The target was the co-chaperone DjlA N-terminal domain-containing protein.

Target sequence: MSDTPSLTAQDALVALMIAVSASDENIRTSELVKISNMVNHLPVFAEYGDNLSGISSTVFDLLEQEDGLDALFGLIREALPERLYETAYALACDVAAADGNVTEGEGRMLEEIRYELKVDRLHAAAIERGARARHLTL

Starting nanobody, numbered sequentially along the chain: QWQLVESGGGLVQAGGSLRLSCTASGFTVSRIIMGWYRQTAGNEREWVAFIFGEGSLKYADSVKGRFTISRDNAKNTVYLQMNSLKPEDTAVYYCAAIDIGPGAYTHWGQGTPVTVSS

Backbone model:
Amino acid sequence: MSDTPSLTAQDALVALMIAVSASDENIRTSELVKISNMVNHLPVFAEYGDNLSGISSTVFDLLEQEDGLDALFGLIREALPERLYETAYALACDVAAADGNVTEGEGRMLEEIRYELKVDRLHAAAIERGARARHLTL
Amino acid sequence: QWQLVESGGGLVQAGGSLRLSCTASGFTVSRIIMGWYRQTAGNEREWVAFIFGEGSLKYADSVKGRFTISRDNAKNTVYLQMNSLKPEDTAVYYCAAIDIGPGAYTHWGQGTPVTVSS
């Protein structure tokens, strides 16, 4: 019996963003709202159905399992074309920066994402700096 | 207009129990993420629990095994059963409705204070 849900590329991007939000122990509503706003406004999510609650539930379940993070990246790589890996990293950075400060847990998750999606070190640094610049407060 | 009304807070001794209620109007709680947060003075709101639209539950590590979130769709109400309360659970508890559709935002209730004394 087939029990493997397949992710669309859009679901994979959402799952990655949720994983960043879930990576620390305090889940902020500002991060979930940021994810929803990106899903509603960015061109990569054109015609995307509203599946944030379902994807969130799946990600939370996976991250509680011992090998869940590896499984999550396996699903993401299966669903997401390589040309969107830097897009995925950029969205993850924007989620982490949503409250103005990146937590230690979010920082470790961003490093794992960069490694697993083979994002070039210099490109990753530029993406991180851009996200930080957009989210500084006065 | 969306409205969330919390109730059930109060003063309780350590080891005791309270049940918080959050009644929603203007939307259906079973379609969105509903949750509880708590806040102590000088700190940001801290996540306590979620109930997802499809019914899955998630808890912060600090409350697992002691707190239970549940939903009564007929009453459009979400509950937080808090058992084995500790002084560190003292906070103002807020119900949150996280709307993930167009124009996404979080609706908050007014908060219900919980004080756990030794």

All structures and binding changes described here are computational predictions, not experimental observations.

## Trial 1: K58R and P102Y

The modeled complex suggested that K58R in CDR2 and P102Y in CDR3 together loosened binding relative to the starting nanobody. Binder K58 had rested against target F60 and formed salt bridges with target D61 and E64, while binder P102 only grazed target N40.

The variant could not be placed reliably on the target, so neither mutation could be singled out. The starting design remained the parent sequence, the best so far and the basis for the next trial.

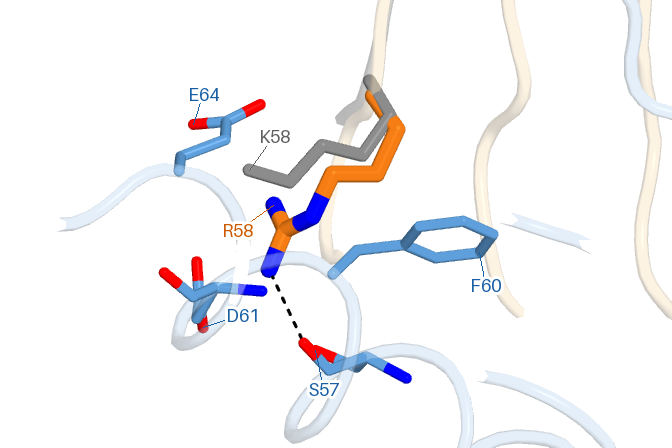
K58R near target S57, F60, D61 and E64, with the old side chain in gray, the new one in orange and target residues in blue. Here and below, any dashes link polar atoms that lie close in one sampled model; only those that persist from model to model count as bonds in the text.

## Trial 2: I100L

With I100L in CDR3, binding was expected to increase over the parent sequence. Isoleucine had leaned on target D50, L52 and S53. Leucine instead settled against target L32, S36 and L52, keeping the backbone hydrogen bond to S36. Nearby, binder G101 switched its backbone hydrogen bond from target N40 to S36, binder A104 met target V33, and binder G53 lost its bond to target S53.

Leucine branches farther from the backbone than isoleucine, and that shape probably suited this largely nonpolar patch better. I100L was carried forward.

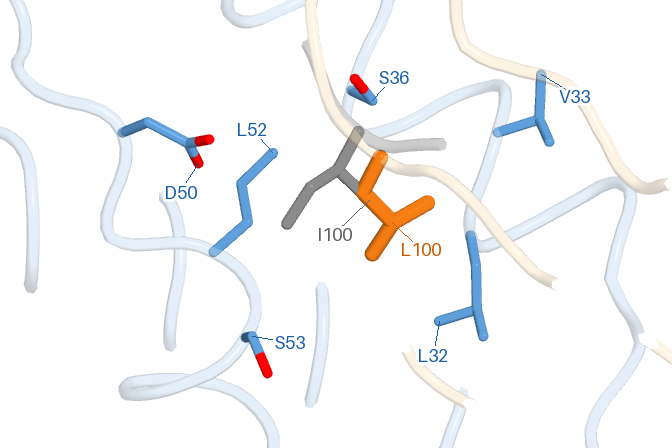
I100L with target L32, V33, S36, D50, L52 and S53.

## Trial 3: G53D and K58H

The CDR2 pair G53D and K58H probably left the nanobody binding more tightly, according to the prediction. Glycine had only brushed target S53, whereas aspartate hydrogen-bonded to it. At binder position 58, lysine had lain against target F60 and E64; histidine lay against target F60 and D61 and hydrogen-bonded to E64. Binder K64 lost its salt bridge to target E64.

A histidine ring offers both a flat face and polar nitrogens, a plausible match for an aromatic residue beside acidic ones. The credit could not be divided, however, and both mutations joined the parent sequence.

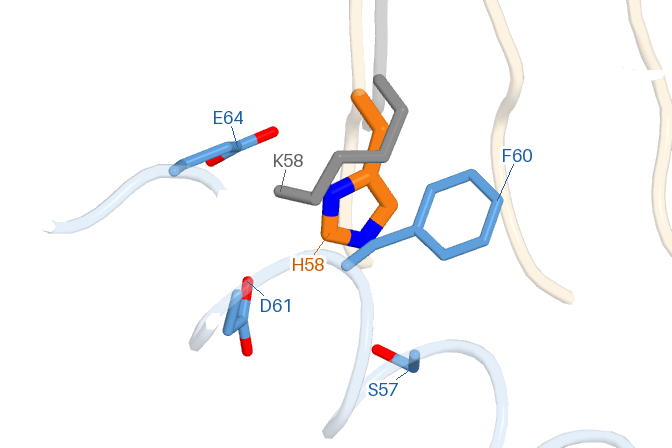
K58H with target S57, F60, D61 and E64.

## Trial 4: F52S

The F52S variant was predicted to bind less tightly than the parent sequence. This CDR2 phenylalanine had covered target S53, S56 and S57 along a helix. With serine, the nanobody adopted a different pose in which the new side chain only skimmed target T29.

Small serines can leave a helix surface open to a broad ring, so removing the ring may have cost the binder a support that set its orientation. F52 was retained.

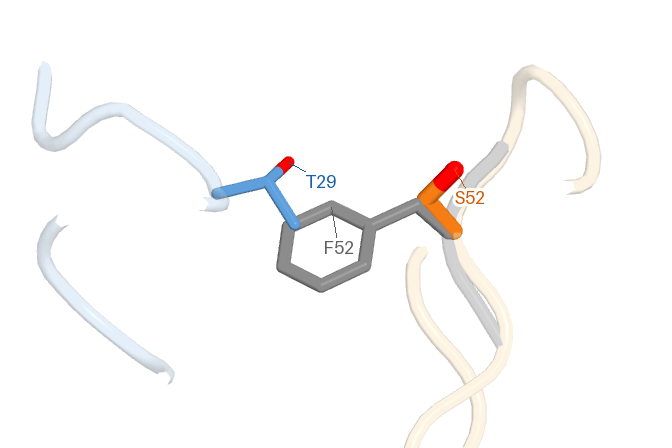
F52S near target T29, with the old binder superimposed on the new pose.

## Trial 5: D53Q

In short, the prediction for D53Q in CDR2 was far worse. Aspartate had hydrogen-bonded to target S53, but the glutamine variant had no dependable binding pose.

Glutamine can also form hydrogen bonds, though it is longer and uncharged. Reach or charge may therefore have mattered, but there were no reliable new contacts to show which. The parent sequence kept D53.

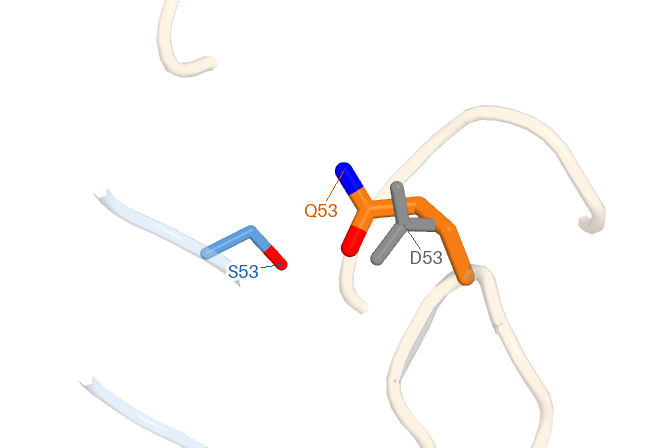
D53Q near target S53, with the variant superimposed on the earlier design's pose.

## Trial 6: I98V

After I98V in CDR3, the computed affinity was about the same. Isoleucine had pressed against target T29, while the shorter valine made only glancing contact with target T29 and L32. Binder T106 gained a hydrogen bond to target T29.

That bond may have offset the lost packing, or the extra carbon may have contributed little. The parent sequence was unchanged.

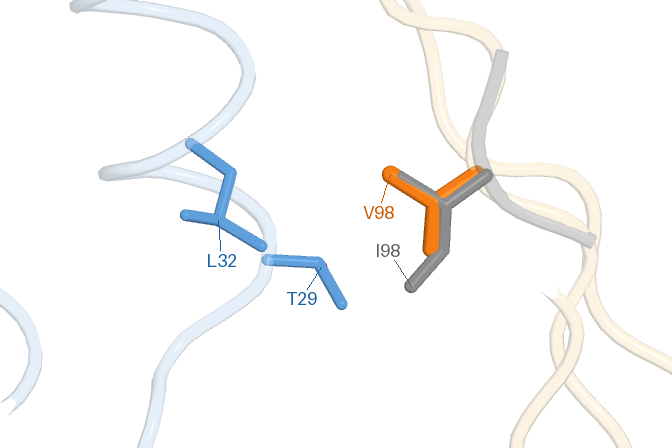
I98V with target T29 and L32.

## Trial 7: F52D and T106N

Modeling suggested that F52D in CDR2, combined with T106N in CDR3, greatly loosened binding. Binder F52 had covered target S53, S56 and S57, and binder T106 had rested on target T29. The variant sat in a different pose, where D52 made no lasting contact and N106 hydrogen-bonded to target D120 and H123, outside the original site.

The changed pose echoed F52S, making the lost ring a reasonable suspect, although T106N was not tested alone. Neither mutation was kept.

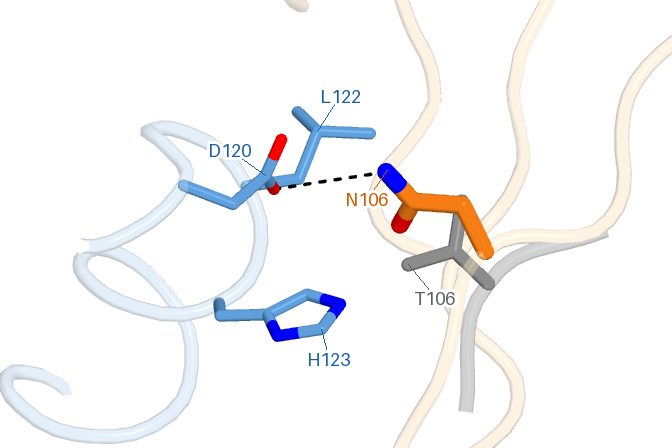
T106N with target D120, L122 and H123, with the old binder superimposed on the new pose.

## Trial 8: S56E

With S56E in CDR2, binding was expected to fall far below that of the parent sequence. Binder S56 had hydrogen-bonded to target S57, and no trustworthy pose emerged for the glutamate variant.

The same target helix carries the acidic D61 and E64, so a longer, negatively charged side chain may have been repelled or crowded. The serine stayed.

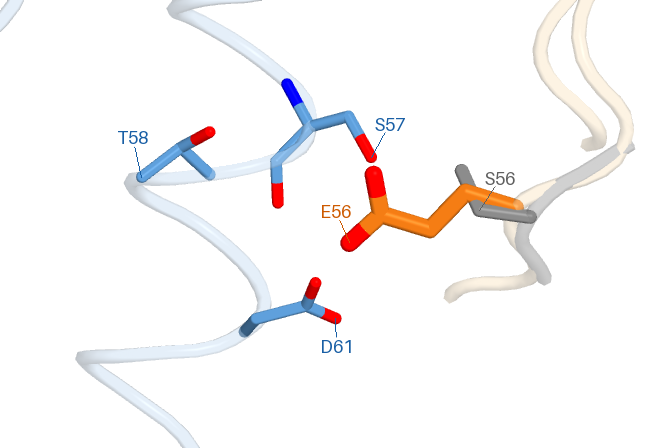
S56E near target S57, T58 and D61, with the variant superimposed on the earlier design's pose.

## Trial 9: E54S

Judging by the model, E54S in CDR2 probably tightened the nanobody's hold. Serine hydrogen-bonded to target S57 just as glutamate had, and the differences appeared among its neighbors. Binder S56 moved its hydrogen bond from target S57 to target D61. Binder H58 gained a hydrogen bond to that same aspartate and came into close contact with target E64.

A shorter, neutral side chain may have let the loop settle more comfortably against this acidic helix. E54S became part of the parent sequence.

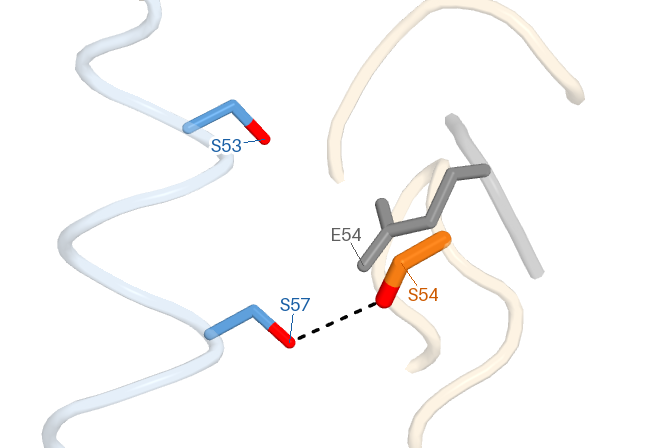
E54S with target S53 and S57.

## Trial 10: F50L and H58N

A variant carrying F50L and H58N, both in CDR2, was predicted to bind more weakly than the parent sequence. Leucine kept phenylalanine's contacts with target I27 and F60 but no longer reached L32. Asparagine preserved histidine's hydrogen bonds to target D61 and E64 but lost its packing against them and F60. Binder S54 also lost its bond to target S57, and binder S56 switched from target D61 back to S57.

Both replacements offered less surface, so reduced packing was a likely cause, though their shares could not be separated. Both were dropped.

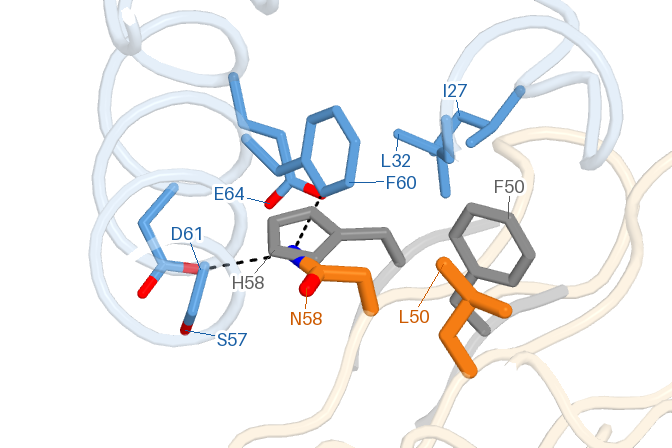
H58N and F50L with target I27, L32, S57, F60, D61 and E64.

## Trial 11: S54I

In a word, the computed result for S54I was worse. Serine had hydrogen-bonded to target S57, whereas isoleucine merely brushed target G54 and S57. Binder S56 and H58 both let go of target D61 and bonded to target S57 instead, while binder F52 gained contact with target S53.

A bulky side chain with no hydroxyl apparently disturbed the loop's polar network. S54 remained in the parent sequence.

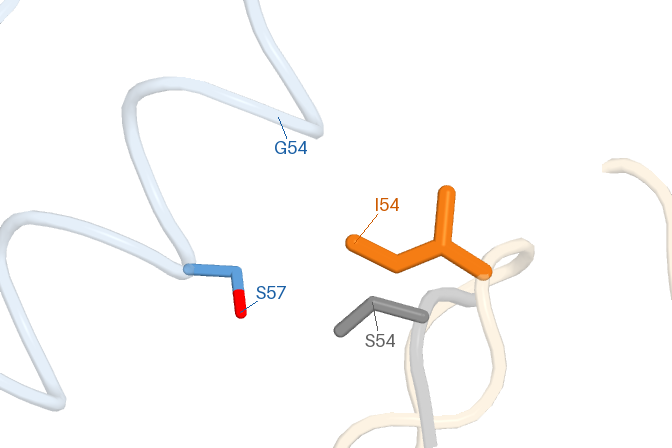
S54I with target G54 and S57.

## Trial 12: G103N

After G103N in CDR3, the predicted affinity was essentially unchanged. Neither glycine nor asparagine made a persistent contact with the target.

The loop seemed to tolerate a side chain here without giving it a partner. The mutation was not carried forward.

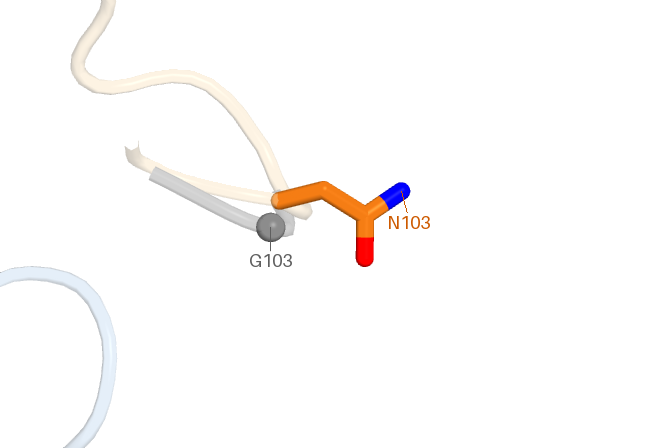
G103N, with no target residue close enough to be drawn.

## Trial 13: F50W

The modeled complex pointed to much looser binding with F50W in CDR2. Tryptophan touched target I27, L32 and F60, exactly as phenylalanine had, so the contacts alone did not explain the drop.

One possibility is that the larger ring system fitted this hydrophobic patch only with strain. The parent sequence kept F50.

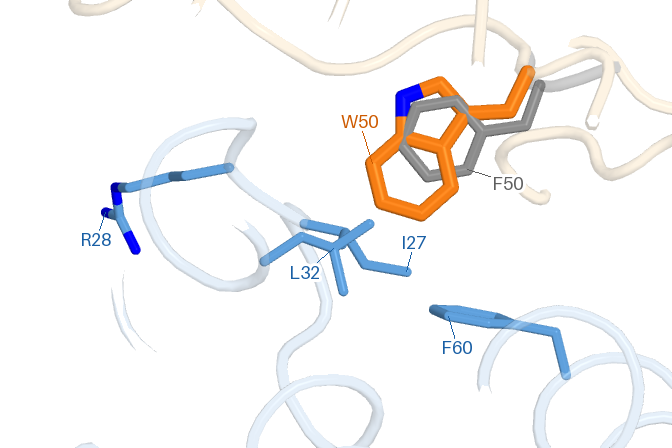
F50W with target I27, R28, L32 and F60.

## Trial 14: H58R

With H58R in CDR2, binding was expected to decrease sharply. Arginine still lay against target F60 and E64 and formed a salt bridge with E64, but it gave up histidine's packing and hydrogen bond with target D61. The bonds from binder S54 to target S57 and from binder S56 to target D61 also disappeared. The binder's own D61, in the framework, ended up near the like-charged target E25 and E64.

Complementary charge apparently could not make up for disrupting the network around the compact histidine. H58 was retained.

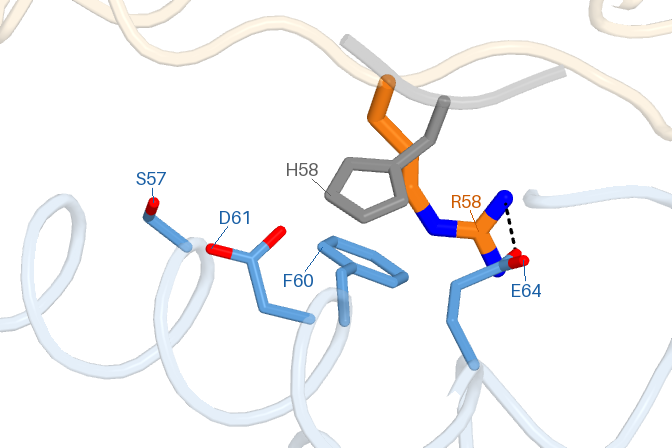
H58R with target S57, F60, D61 and E64.

## Trial 15: D53E and L100V

Together, D53E in CDR2 and L100V in CDR3 probably weakened binding, as modeled. Glutamate only grazed target S53, where aspartate had made a hydrogen bond. Valine kept the backbone bond to target S36 but leaned on target L52 and S53, giving up leucine's packing against L32 and S36. Binder I98 picked up contact with target L32.

Valine branches near the backbone, and its contacts resembled those of the original isoleucine. Either mutation could have caused the decline, and neither was kept.

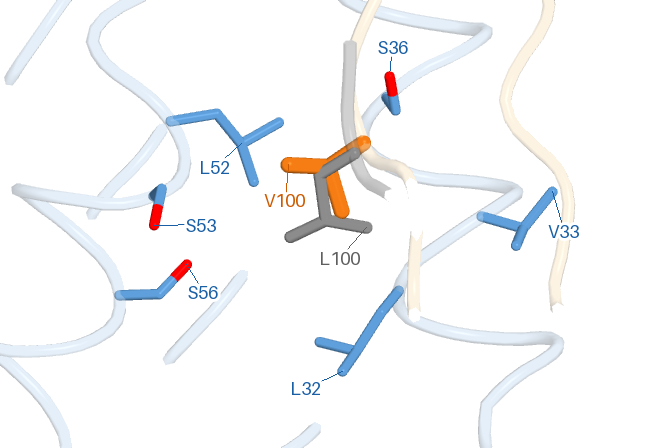
L100V with target L32, V33, S36, L52, S53 and S56.

## Trial 16: I33T

Put briefly, I33T in CDR1 was predicted to be far worse. Isoleucine had made only slight contact with target S53, yet the threonine variant could not be positioned with confidence.

So slight a contact did not explain the result. Binder I33 may instead have supported the neighboring binding loops, a job less suited to a smaller, polar residue. The parent sequence stayed as it was.

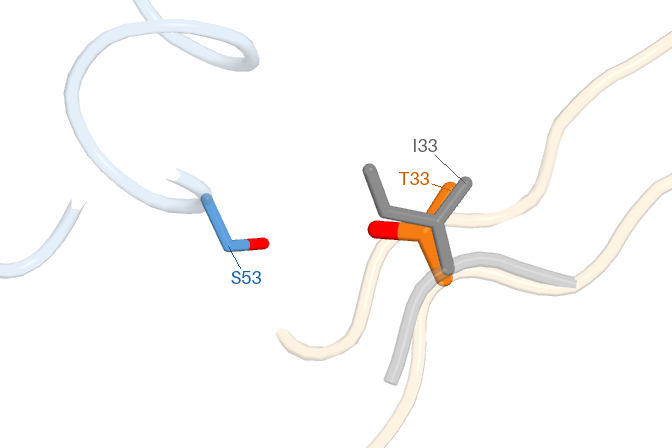
I33T near target S53, with the variant superimposed on the earlier design's pose.

## Trial 17: L100N

After L100N in CDR3, the expected affinity was much lower. Leucine had nestled among target L32, S36 and L52, with its backbone bonded to S36, while the asparagine variant yielded no reliable pose.

Asparagine is roughly leucine's shape but ends in a polar amide, which would probably be costly to bury between the target's leucines. L100 was retained.

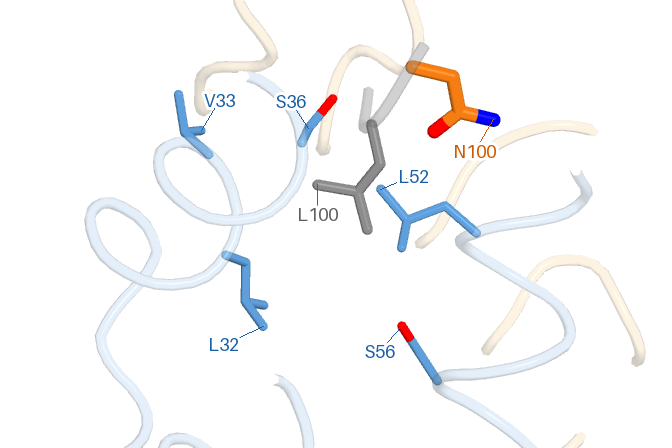
L100N near target L32, V33, S36, L52 and S56, with the variant superimposed on the earlier design's pose.

## The final design and the target's preferences

The best design combined G53D, E54S, K58H and I100L. It was predicted to bind far better than the starting nanobody, with a confidently modeled interface.

Final sequence: QWQLVESGGGLVQAGGSLRLSCTASGFTVSRIIMGWYRQTAGNEREWVAFIFDSGSLHYADSVKGRFTISRDNAKNTVYLQMNSLKPEDTAVYYCAAIDLGPGAYTHWGQGTPVTVSS

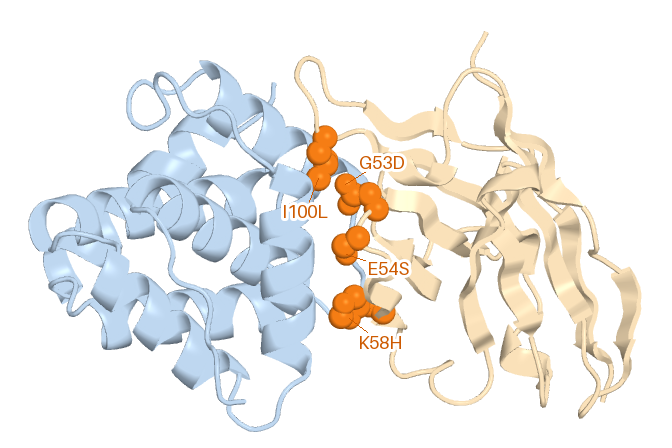
The whole final complex, with the target in pale blue, the binder in pale orange and side chains that differ from the start as orange spheres.

The predictions favored closely fitting hydrophobic side chains: binder F50 against target I27, L32 and F60; binder F52 across target S56, S57 and F60; and binder L100 among target L32, S36 and L52. The backbones of binder L100 and G101 added hydrogen bonds to target S36. Framework residues Y37, E44, R45, W47 and W108 held the target stretch from N26 to T29, although no trial varied them.

Along the target helix from S53 to E64, the predictions favored compact polar residues in CDR2. Binder D53 bonded to target S53, binder S54 to target S57, and binder S56 to target D61. Binder H58 combined packing against target F60 with hydrogen bonds to target D61 and E64. Elsewhere, binder positions 98 and 103 tolerated the mutations tried without benefiting.

The predictions argued against removing the ring at binder position 52, enlarging it at 50, placing a polar residue at 33 or 100, or putting a bulky hydrophobic one at 54. They also disfavored the longer side chains tried at 53, 56 and 58, even the arginine whose charge complemented the target.